Study questions: a nanobody against the Pvc16 N-terminal domain-containing protein

The target is the Pvc16 N-terminal domain-containing protein from Pseudomonadota; the sequence shown may be a single domain of it.

Target sequence: MAGLAAIHQAGESVVQLLRARRDLMAEQDVLGPVPAGLDISQVGTARLTSAQPPNAGLTICCYSVTRSEQPVARLPAREKADRVSIAVELGYLVVPWASSAAEEHGVLAWAMLELSRYSLLDRSLLAGDAWERDETLQIVPESLATDDLFRIWSALQLRYRLSATFRARVIRLSYGRPETGPPVVATRFGFADADPLTEGTP

The site is mostly helical. Leu17, Ala20, Leu24, Met25 and Leu125 give it greasy patches, with Val30 and Tyr118 on nearby loops. Around them sit charged and polar groups: Arg21 and Arg117 are positive, Asp23, Glu27, Asp29 and Glu114 are negative, and Gln28 is polar but neutral.

The binder is a nanobody, a single antibody domain that mainly uses three variable loops, CDR1 to CDR3. Its residues are numbered sequentially along the chain.

Starting binder sequence: DVQLQASGGGSVQAGGSLRLSCVASQNLSIDNIVGWYRQVPGSQRERVALIFDESPKYAGSVEGRFTISRDNAKNSIYLQMNNLKPEDSAVYYCRAAALKSYWGQGTQVTVSS

Both the complexes and the verdicts below are computed from models, not measured at the bench. Each mutant is compared with the current lead, which at first is the starting binder.

Binder Phe52, in CDR2, packs against target Met25 and Val30. What happens in the mutant F52G, which removes the side chain?

Prediction: the mutation is damaging, with a large loss by the score, and the lead stays. The model cannot place this mutant reliably, so no new contacts can be read. Glycine has no side chain to cover the greasy pair, which probably explains the loss.

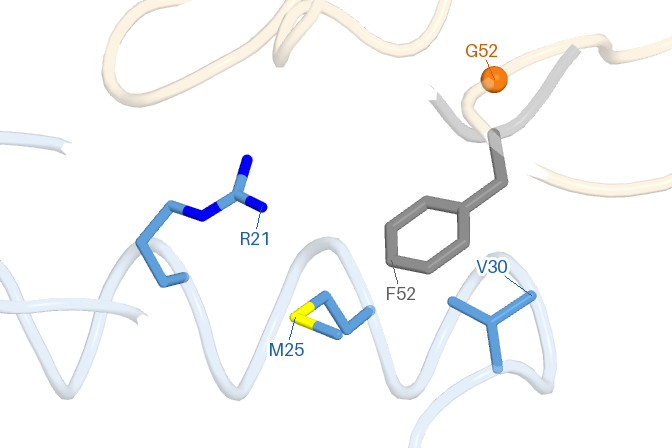
Close-up of F52G, with the old side chain in gray, the new one in orange and target residues Arg21, Met25 and Val30 in blue. In every panel, a dashed line is a polar contact in that particular model; some don't hold up in repeat predictions, and the text doesn't count them.

Two binder residues change together in I33M+L99K. Ile33 in CDR1 packs on target Leu24 and Gln28; Leu99 in CDR3 nestles among Leu17, Arg21, Tyr118 and Leu125. Does the pair help?

Prediction: the double mutant is inferior by the score, so the lead is unchanged. Its pose is too uncertain to show where either new residue goes. A positive lysine near Arg21 in a largely greasy pocket is a plausible problem, but the two mutations cannot be judged separately.

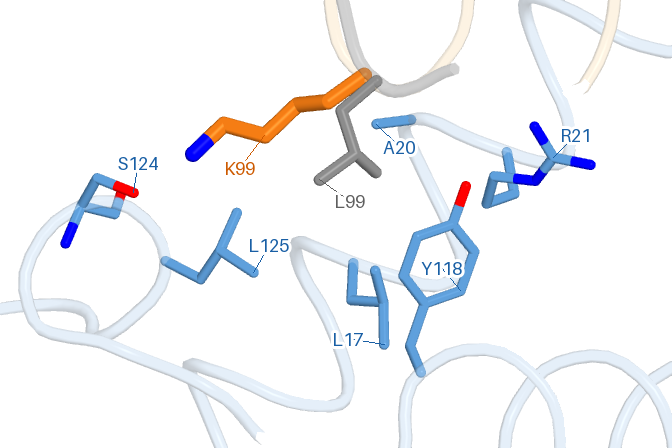
Close-up of L99K, laid onto the earlier design's pose, with target residues Leu17, Arg21, Tyr118 and Leu125.

Binder Asn32, in CDR1, hydrogen-bonds to target Arg21 and packs on Arg117. Would N32D, which swaps a neutral side chain for a negative one, do better?

Prediction: a gain, and this mutant becomes the current lead. Asp32 itself makes no steady contact in the model. Instead its neighbor Asp31 forms a salt bridge with target Arg117, while Ile33 loses its packing on Leu24. Extra negative charge facing two arginines is the likely benefit.

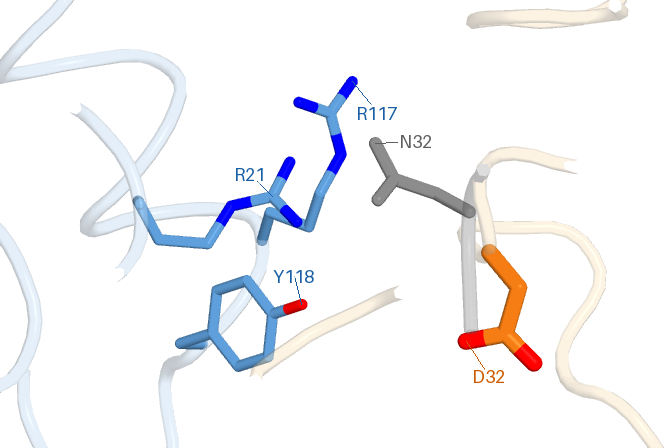
Close-up of N32D, with target residues Arg21, Arg117 and Tyr118.

Binder Ser101, in CDR3, makes only slight contact with target Leu24. What does the long, positive side chain of S101R add?

Prediction: the mutation is tolerated, scoring about level with the lead, which is kept. Arg101 packs on Leu24 and forms a salt bridge with Glu27. The pose also shifts, and Asp32 replaces Asp31 as the partner of Arg117. One possible reason for the flat result is that binder Arg95 already pairs with Glu27, so the new charge is partly redundant.

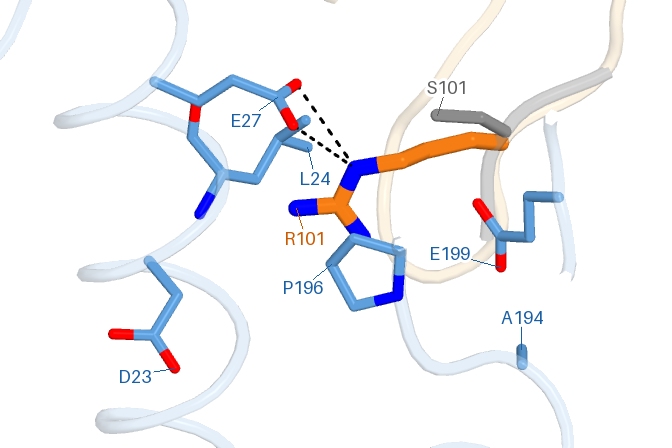
Close-up of S101R, with the old binder laid onto the new pose and target residues Asp23, Leu24 and Glu27 among those drawn.

In the current lead, binder Ile33 packs on target Gln28. Can I33A trim it without harm?

Prediction: no; a large loss is expected, and the lead stands. Ala33 only grazes Leu24. Asp32 gains salt bridges with Arg21 and Arg117, and Arg47 gains a hydrogen bond to Gln28, yet these do not compensate. The smaller side chain probably buries too little greasy surface.

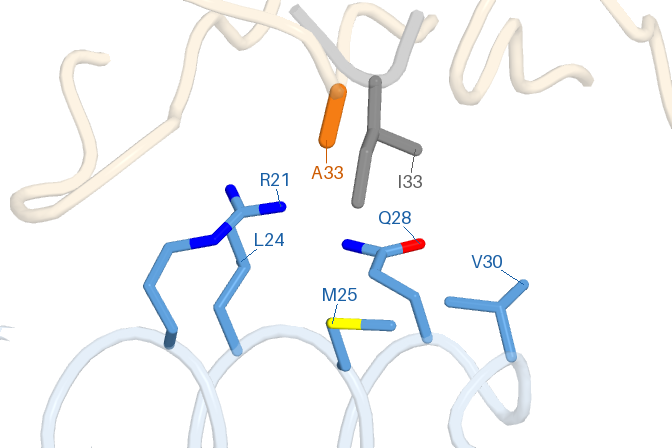
Close-up of I33A, with target residues Leu24, Met25, Gln28 and Val30 among those drawn.

Binder Ala98, in CDR3, uses its backbone to hydrogen-bond with target Arg21. Is there room for the bulkier side chain of A98I?

Prediction: this mutant is inferior by the score and is not carried forward. The backbone bond survives and Ile98 packs on Tyr118, but the pose shifts and neighboring Leu99 loses its own packing on that tyrosine. The added bulk may simply displace a contact that was already there.

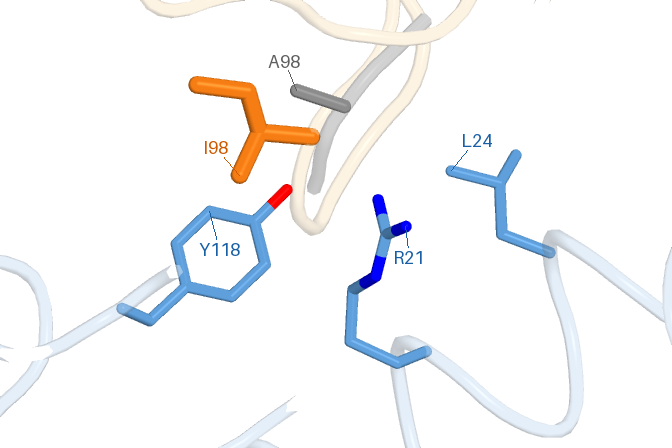
Close-up of A98I, with target residues Arg21, Leu24 and Tyr118.

Binder Lys100, in CDR3, has no steady contact with the target. Does K100R matter?

Prediction: hardly at all. The mutant is roughly equal to the current lead, which remains in place. Arg100 finds no steady contact either, and the positive charge is conserved, so little change is unsurprising.

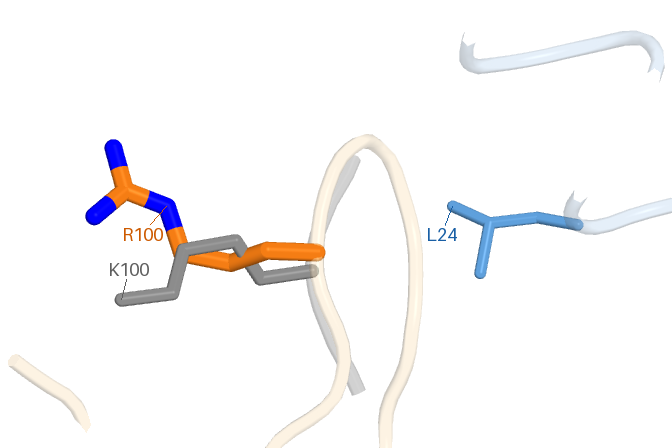
Close-up of K100R, with target residue Leu24.

Binder Ile33 packs on Gln28, a polar residue of the target. Would a polar partner, I33Q, suit it better?

Prediction: the mutation is damaging, by a wide margin, and the lead holds. No dependable pose emerges, so the new contacts are unknown. A likely cause is the cost of placing a polar side chain where a greasy one was buried.

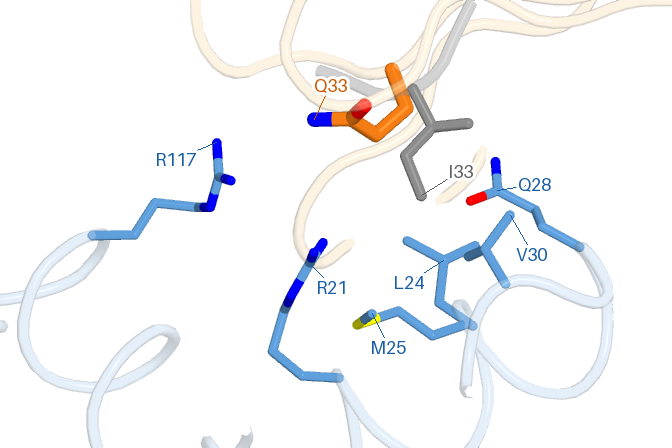
Close-up of I33Q, with target residues Leu24, Gln28 and Arg117 among those drawn.

Binder Phe52 still covers target Met25 and Val30. Could F52D work there, given that arginines lie elsewhere in the site?

Prediction: affinity is expected to fall sharply, and the lead is retained. The mutant's placement is unreliable. Aspartate is small and charged, a poor substitute for an aromatic ring against two greasy residues.

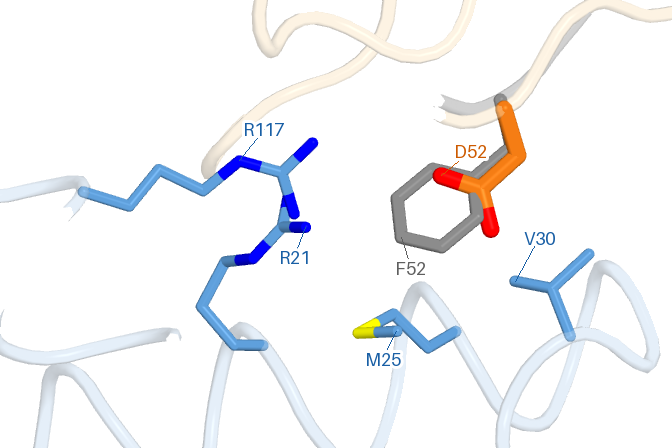
Close-up of F52D, with target residues Arg21, Met25, Val30 and Arg117.

I33L keeps binder position 33 greasy and nearly the same size; the isoleucine there packs on target Gln28. Is that swap harmless?

Prediction: not quite. It is inferior by the score, and the lead is unchanged. Leu33 still packs on Gln28, and Asp32 takes over from Asp31 in pairing with Arg117 while also reaching Arg21. The listed contacts do not explain the loss; the different branching of the side chain may matter.

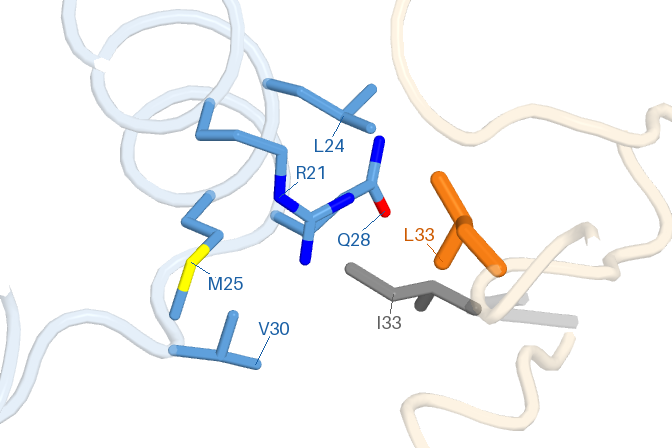
Close-up of I33L, with target residues Leu24, Met25, Gln28 and Val30 among those drawn.

I33G+S101N removes the binder side chain that packs on Gln28 and alters Ser101, which only lightly meets Leu24. What is the combined effect?

Prediction: a large loss, leaving the lead in place. The model settles on no trustworthy pose. Losing the greasy side chain at 33 is a reasonable suspect, though the pairing prevents a firm assignment.

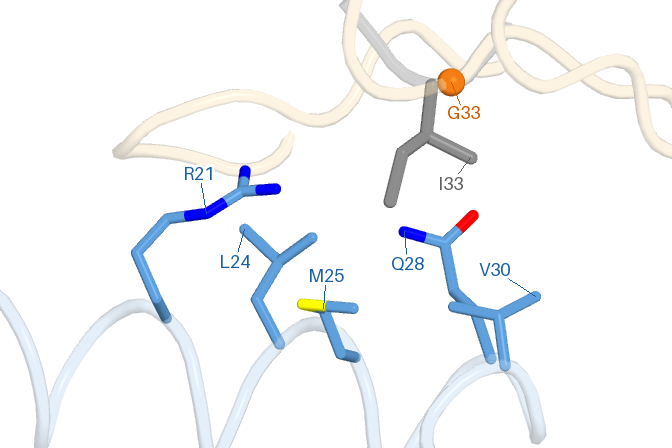
Close-up of I33G, laid onto the earlier design's pose, with target residues Leu24, Met25 and Gln28 among those drawn.

Binder Arg95, in CDR3, forms a salt bridge with target Glu27 and packs on Gln28. Can the large aromatic ring of R95W replace it?

Prediction: the mutation is strongly damaging, and the lead stays. Where the tryptophan would sit is unclear. It cannot form a salt bridge, so Glu27 probably loses its charged partner.

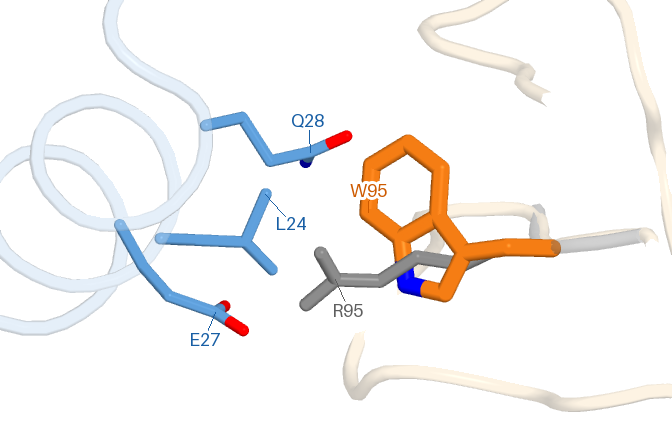
Close-up of R95W, laid onto the earlier design's pose, with target residues Leu24, Glu27 and Gln28.

D31N+I33T alters two CDR1 residues of the binder: Asp31, in a salt bridge with target Arg117, and Ile33, packed on Gln28. How does the pair fare?

Prediction: a loss, so the lead is kept. Asn31 has no steady contact, while Thr33 still packs on Gln28. Asp32 gains salt bridges with both Arg21 and Arg117. Threonine is less greasy than isoleucine, which may contribute, but the shares of the two mutations remain unknown.

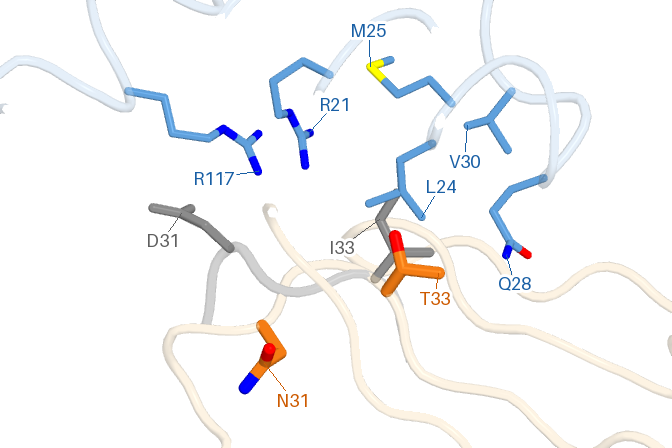
Close-up of D31N and I33T, with target residues Arg21, Gln28 and Arg117 among those drawn.

D31F replaces the same binder aspartate, the partner of target Arg117, with an aromatic residue, leaving Ile33 alone. Is giving up that charge costly?

Prediction: on the contrary, the mutation is advantageous, and this mutant becomes the current lead. Phe31 makes no steady contact, but Asp32 now forms salt bridges with Arg21 and Arg117. Removing one of two adjacent negative charges may ease their repulsion, though the contacts do not fully account for the gain.

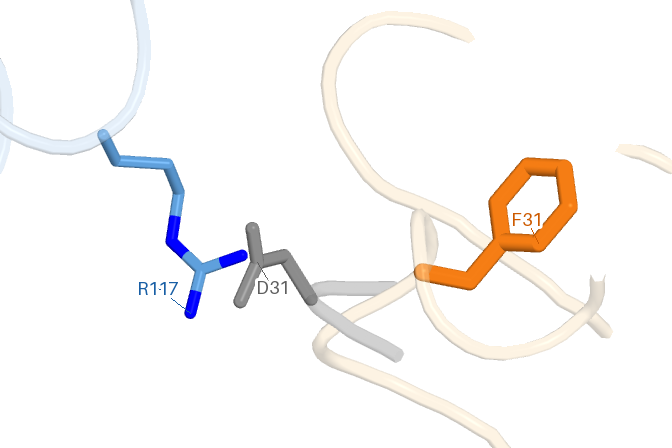
Close-up of D31F, with target residue Arg117.

L99G+S101F empties one CDR3 position and fills another. Binder Leu99 packs on target Leu17, Arg21, Tyr118 and Leu125, while Ser101 barely meets Leu24. Is this a good trade?

Prediction: far inferior by the score, so the lead remains. No reliable pose is available. Glycine cannot fill the pocket that leucine occupied, a probable cause, but the effect of Phe101 is not isolated.

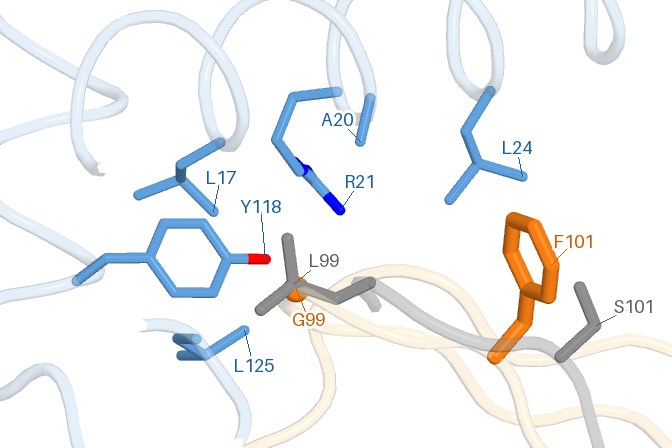
Close-up of L99G and S101F, with target residues Leu17, Leu24, Tyr118 and Leu125 among those drawn.

R95F+S101R removes the binder arginine that pairs with target Glu27 and places another at position 101, where serine only brushes Leu24. Does moving the charge pay?

Prediction: the double mutant is superior by the score and becomes the current lead. Phe95 packs on Gln28, while Arg101 packs on Leu24 and forms the salt bridge with Glu27. Arg47 and Leu50 lose contacts with Gln28. Plausibly, the charge pair is kept while an aromatic contact is added; the credit belongs to the pair, since R95F is never tried alone.

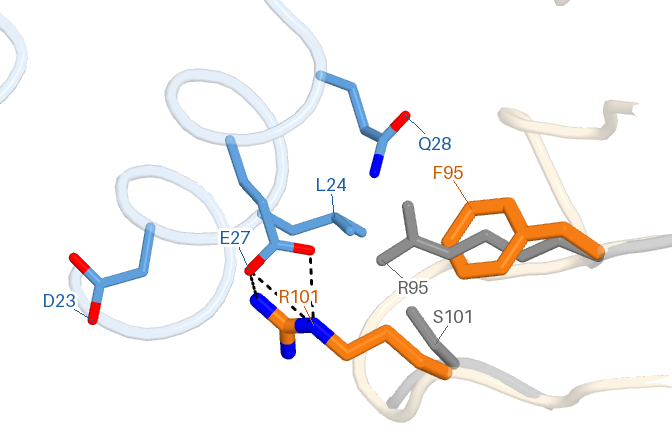
Close-up of R95F and S101R, with the old binder laid onto the new pose and target residues Asp23, Leu24, Glu27 and Gln28.

This last mutant is the overall best, with a large predicted gain over the starting binder. It carries N32D, D31F, R95F and S101R.

Final binder sequence: DVQLQASGGGSVQAGGSLRLSCVASQNLSIFDIVGWYRQVPGSQRERVALIFDESPKYAGSVEGRFTISRDNAKNSIYLQMNNLKPEDSAVYYCFAAALKRYWGQGTQVTVSS

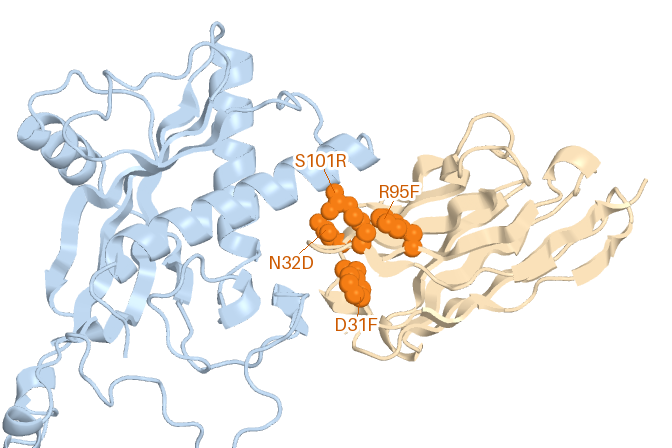
The whole final complex, with the target in pale blue, the binder in pale orange and the side chains that differ from the start as orange spheres.

What does this target want from a binder? The predictions favor greasy side chains at three positions. Phe52 suits Met25 and Val30, and both glycine and aspartate there are costly. Ile33 suits Leu24 and Gln28: alanine, glutamine and even leucine lose on their own, and every pairing that changes it also loses. Leu99 fills the pocket around Leu17, Tyr118 and Leu125, though its replacements were only tried alongside other mutations.

Charge matters as well. An aspartate at 32 faces Arg21 and Arg117, and a second one at 31 appears unnecessary. Glu27 favors a positive partner, and Arg101 can take that role when position 95 becomes phenylalanine; tryptophan at 95 without Arg101 fares badly. Position 98 seems to prefer a small residue, on the evidence of one mutant, while position 100 tolerates exchanging lysine for arginine.

The things to avoid are polar or shrunken side chains against the greasy patches, extra bulk at 98, and leaving Glu27 without a positive partner.